# Designing a nanobody against a biotin carboxyl carrier protein

The starting design is a 123-residue nanobody that sits against a strand and the neighbouring loops of its target, the biotin carboxyl carrier protein subunit of acetyl-CoA carboxylase from Acidobacteriota.

Target sequence: MAVVRAEMAGKVLEVCVAEGDAVGEDQDLVIIESMKMQIPVGSPEEGTVKKVFVAPDQFLNEGDPIVELA

Starting nanobody: QVQLVESGGGLVQAGGSLRLSCAASGRTSGILAMGWFRQAPGKERESVAAIMSSSGSAHYADSVKGRFTISRDNSKNTVYLQMNSLKPEDTAVYYCAAVVRVSEDSGPIEMYWGQGTQVTVSS

CDR3 covers target Met35 and Met37 and reaches target Glu62, while CDR1 touches target Met8 and Ile39. CDR2 lies along target Gln38 to Pro40 and meets target Glu7, and the framework contacts target Lys36 to Gln38. Numbering is sequential along each chain, not by an antibody scheme, and residues not marked as the target's belong to the nanobody.

All structures and binding effects here are computed predictions, not measurements. Each mutant is made from the best design so far, called the parent sequence, and compared with it.

1. What does Leu32Lys + Met52Arg do, given that Leu32 touches target Met8 and Met52 touches target Glu7, Met8 and Ile39? It is expected to make little difference, so the parent sequence stays. Arg52 forms a salt bridge with target Glu7 and a hydrogen bond to the backbone of target Pro40, but Ser54 loses its bond to that glutamate. Gains and losses may cancel.

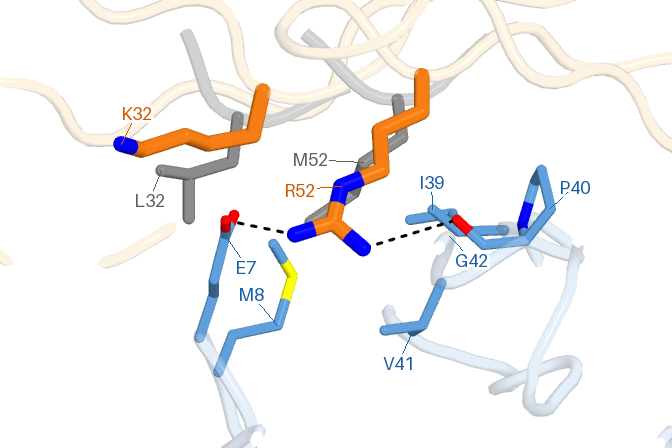
Leu32Lys + Met52Arg near target Glu7, Met8, Ile39 and Pro40, with old side chains gray, new ones orange and target residues blue. Only one of the repeated predictions is pictured each time, with dashes for its possible hydrogen bonds; the text goes by what most predictions agree on, which may be fewer bonds.

2. Ala33 rests on target Ile39 and Ser57 on target Pro40, so how does Ala33Tyr + Ser57Val fare? The pair is expected to hurt badly. No reliable binding pose emerges. Tyrosine may not fit where alanine sat, though the valine could also contribute.

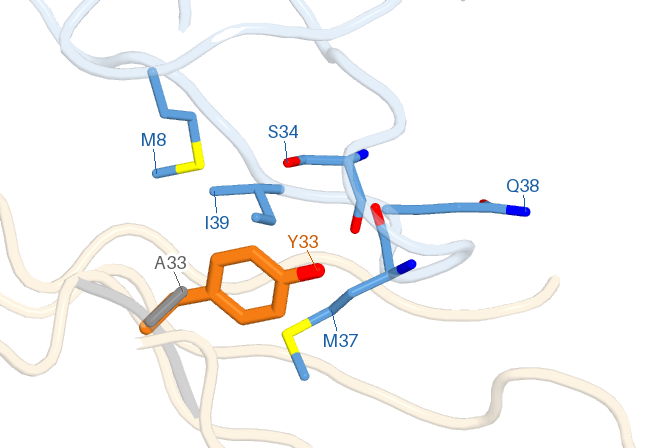
Ala33Tyr overlaid on the parent's pose, near target Met8, Met37 and Ile39.

3. Val99 lies against target Met35 and Met37; what follows from Val99Ile? This substitution is expected to help, and it enters the parent sequence. Ile99 keeps both contacts and adds target Met8 and Ser34. Its extra carbon probably fills space among the methionines while preserving a branched, nonpolar shape.

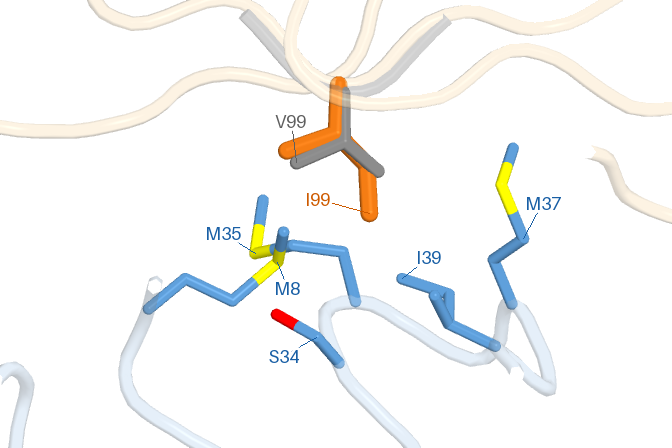
Val99Ile among target Met8, Ser34, Met35 and Met37.

4. Ser57 touches target Pro40, while Arg101 bonds to the backbone of target Glu7 and forms a salt bridge with target Glu62. What about Ser57Leu + Arg101His? Together they are expected to help, and both are kept. Leu57 lies against target Asp26 and Pro40. His101 only grazes target Glu62, which now bonds to the Gly107 backbone. These gains may outweigh the lost salt bridge.

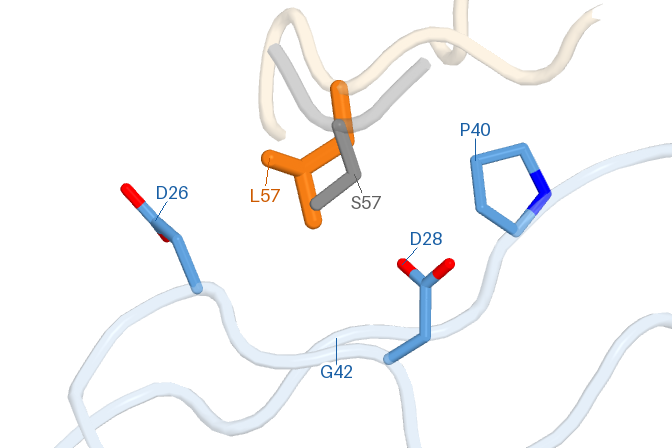
Ser57Leu beside target Asp26 and Pro40.

5. Ala97 makes only faint contact with target Met37, so what does Ala97Phe bring? It is expected to hurt severely. The ring reaches target Met37 and Ile39, but Ala33, Phe37 and Ser47 lose their respective contacts with target Ile39, Lys36 and Gln38. Its bulk probably pushes the surrounding surfaces apart.

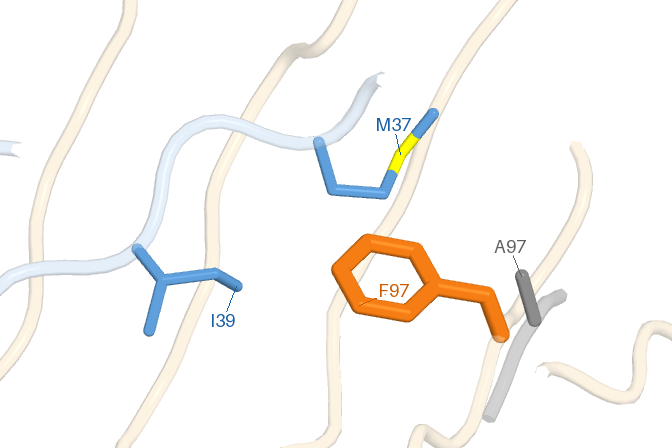
Ala97Phe beside target Met37 and Ile39.

6. How does Ser54Trp fare, where serine hydrogen-bonds to target Glu7? The change is expected to hurt. Trp54 scarcely meets the glutamate, Met52 leaves target Glu7 and Met8, and Ala33 leaves target Ile39. A small hydroxyl seems to suit this acidic spot better than a large ring.

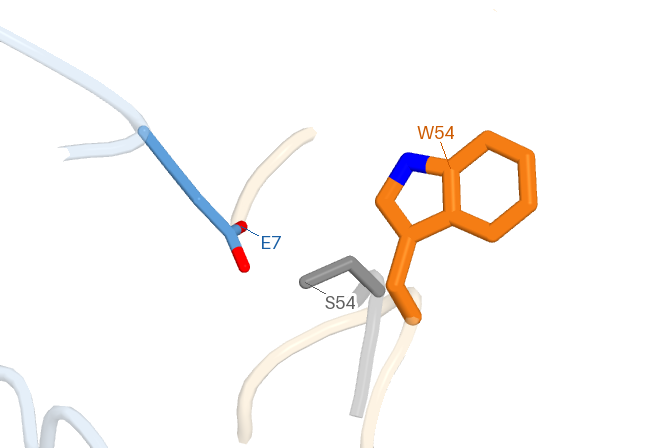
Ser54Trp next to target Glu7.

7. Asp105 has no lasting target contact, and Glu110 just brushes target Met35. What happens with Asp105Tyr + Glu110Trp? This mutant is expected to hurt binding greatly. It cannot be placed confidently on the target, and the sparse original contacts do not explain why.

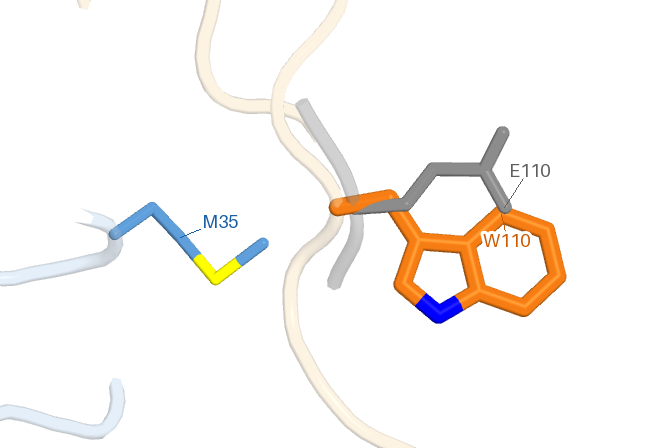
Glu110Trp overlaid on the parent's pose, near target Met35.

8. With Leu32 against target Met8 and the Gly107 backbone bonded to target Glu62, what comes of Leu32Val + Gly107Ala? The combination is expected to hurt. Val32 still touches target Met8, but Ala107 hardly reaches the glutamate. The lost hydrogen bond is a plausible cause, although the shorter valine may matter too.

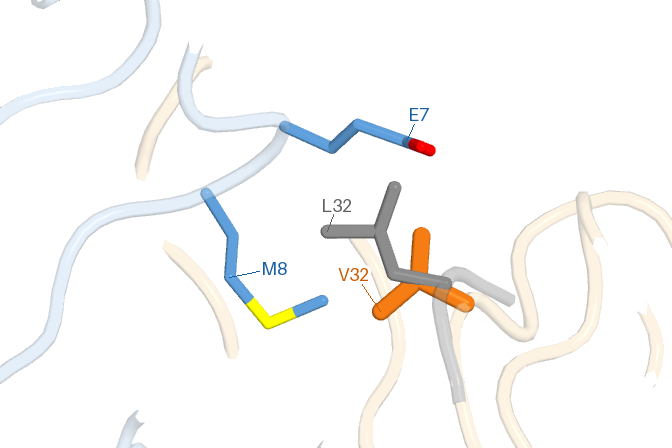
Leu32Val near target Glu7 and Met8.

9. Leu57 covers target Asp26 and Pro40, and Met111 covers target Met35 and Met37. How does Leu57Ser + Met111Gln compare? It is expected to hurt a great deal. Ser57 loses target Asp26, and Gln111 loses target Met37 while bonding to the backbone of target Met35. One new hydrogen bond apparently cannot repay reduced packing at two sites.

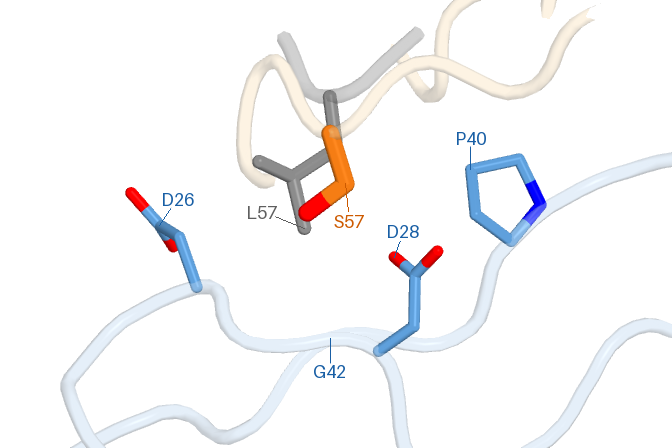
Leu57Ser beside target Asp26 and Pro40.

10. The Gly107 backbone bonds to target Glu62, whereas Pro108 has no consistent partner. What does Gly107Pro + Pro108Glu do? The pair is expected to help and joins the parent sequence. Pro107 rests against target Glu62, and His101 now hydrogen-bonds to that glutamate; Glu108 makes no stable target contact. Moving the proline may set the loop in a more suitable shape, but neither substitution is tested alone.

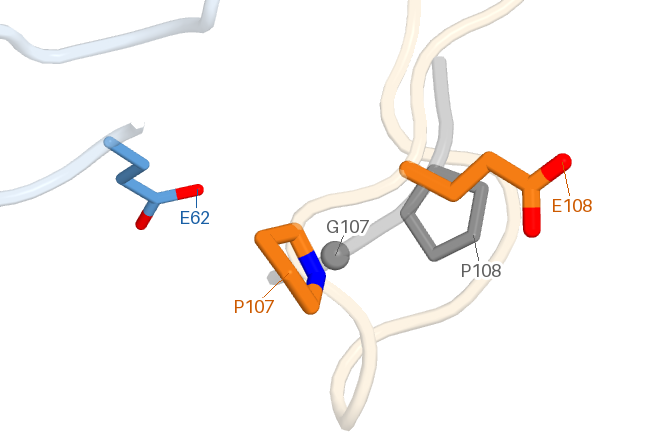
Gly107Pro + Pro108Glu near target Glu62.

11. What is the effect of Leu57Phe, where leucine sits on target Asp26 and Pro40? It is expected to hurt. Phe57 keeps both contacts and adds target Gly42, yet Ala33 loses target Ile39. The rigid ring may shift how the nanobody sits, so touching more residues need not mean a better fit.

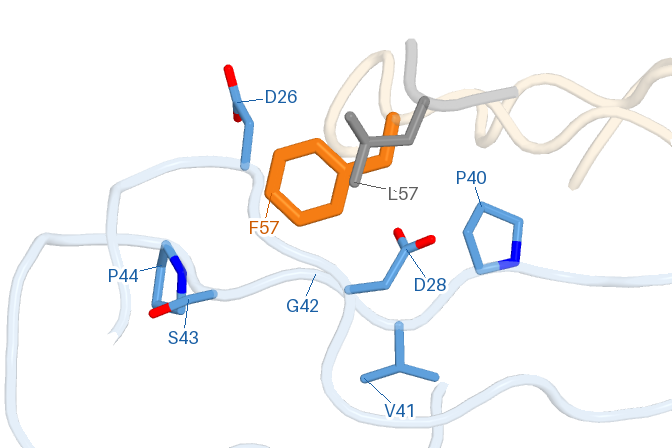
Leu57Phe beside target Asp26, Pro40 and Gly42.

12. Ala33 meets target Ile39 and Ile109 meets target Met35; how does Ala33Met + Ile109Trp turn out? These substitutions are expected to hurt sharply. The prediction yields no dependable complex. Both add bulk where the surfaces already meet, so either could cause crowding.

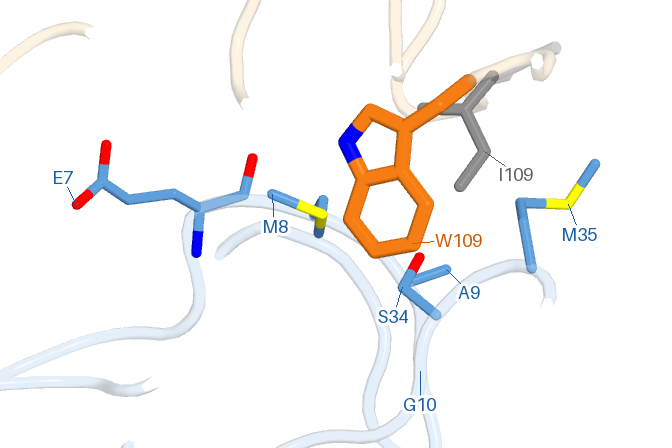
Ile109Trp overlaid on the parent's pose, near target Met8, Ser34 and Met35.

13. What about Ser54Tyr + Ala97Met, replacing a hydrogen bond to target Glu7 and a glancing contact with target Met37? It is expected to hurt badly, and the binding pose becomes uncertain. Limited room is a likely reason, consistent with the single substitutions at both sites.

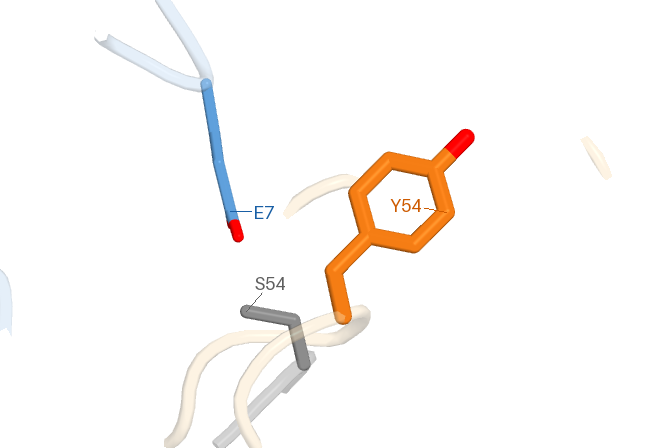
Ser54Tyr next to target Glu7.

14. Ser54 bonds to target Glu7, and Pro107 leans on target Glu62. What results from Ser54Ile + Pro107Tyr? The two are expected to hurt severely, leaving no trustworthy pose. Isoleucine lacks serine's hydroxyl and tyrosine lacks proline's backbone constraint, so either loss might be responsible.

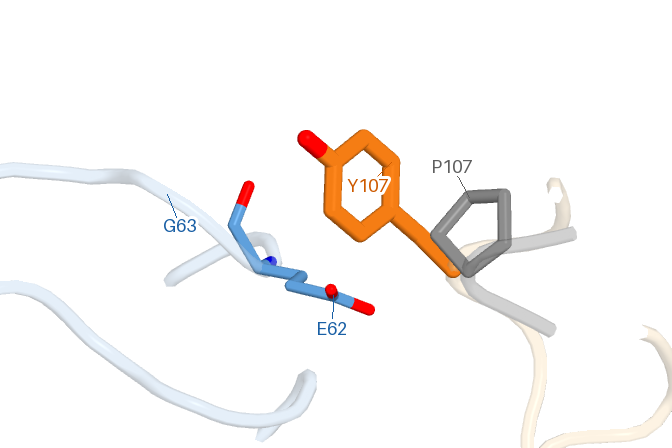
Pro107Tyr overlaid on the parent's pose, near target Glu62 and Gly63.

15. With Ala33 on target Ile39 and Ile109 on target Met35, how does Ala33Trp + Ile109Phe do? It is expected to hurt greatly, and no convincing complex forms in the model. Every mutant that enlarges Ala33 ends this way, suggesting a tight space, although each carries a second substitution.

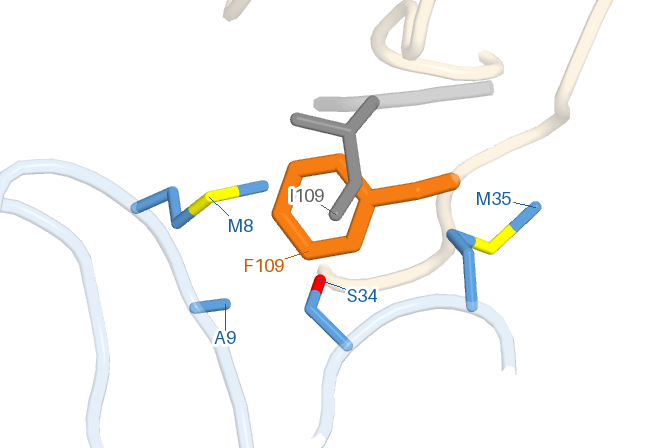
Ile109Phe overlaid on the parent's pose, near target Met8 and Met35.

16. Ala50 touches target Met37, while Ala58 skims target Pro40. What does Ala50Gln + Ala58Ser offer? Binding is expected to stay about level, and the parent sequence is retained. Gln50 bonds to the backbone of target Gln38, but His59 loses its bond to that residue and Ala33 leaves target Ile39. This looks like an even trade.

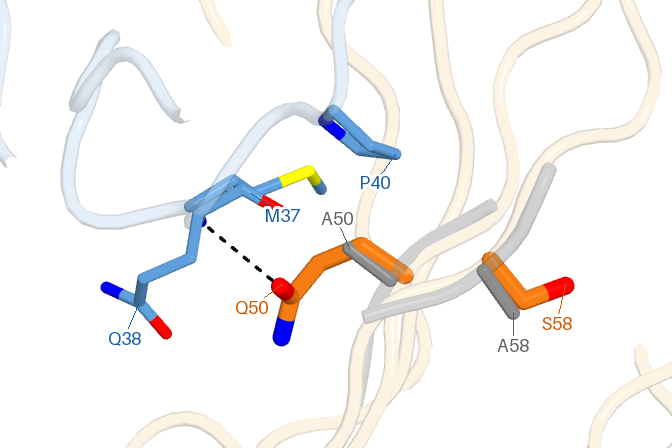
Ala50Gln + Ala58Ser along target Met37, Gln38 and Pro40.

17. Leu57 contacts target Asp26 and Pro40, and Ile99 contacts target Met8, Ser34, Met35 and Met37. What if Leu57Ser + Ile99Val restores the starting residues? Doing so is expected to hurt a great deal. Ser57 bonds to the backbone of target Asp26, but Val99 loses target Met8 and Ser34, and Pro107 leaves target Glu62. Reduced packing is the likely cost.

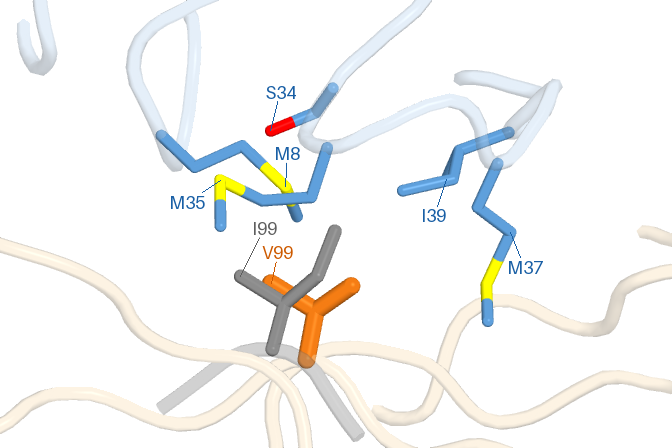
Ile99Val among target Met8, Ser34, Met35 and Met37.

The best design is mutant 10, which carries Ser57Leu + Val99Ile + Arg101His + Gly107Pro + Pro108Glu. It is predicted to bind far better than the starting design, with moderate confidence in its modelled interface.

Final nanobody: QVQLVESGGGLVQAGGSLRLSCAASGRTSGILAMGWFRQAPGKERESVAAIMSSSGLAHYADSVKGRFTISRDNSKNTVYLQMNSLKPEDTAVYYCAAIVHVSEDSPEIEMYWGQGTQVTVSS

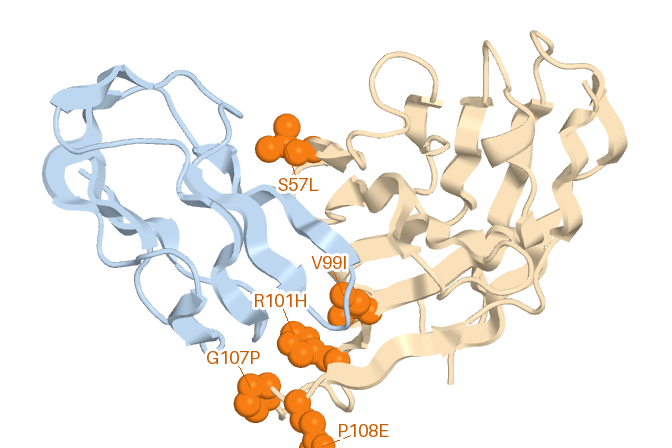
The whole final complex, with the target pale blue, the nanobody pale orange and the substituted side chains as orange spheres.

For this target, the predictions favor medium-sized nonpolar side chains around target Met8, Met35 and Met37. Ile99 has the clearest support, and Leu32, Phe37, Met52, Ile109 and Met111 complete the cover. Near target Pro40, they prefer leucine at position 57 to phenylalanine and, in paired substitutions, to serine. The favored polar contacts join Ser54 to target Glu7, His59 to target Gln38, and His101 to target Glu62, with Pro107 alongside.

The predictions also favor small residues at positions 54 and 97, and probably 33. On the weaker evidence of paired substitutions, they argue against aromatic rings along CDR3 at 105, 107, 109 and 110, and against glutamine at 111. Overall, they reward modest additions that preserve neighbouring contacts over bulk that displaces them.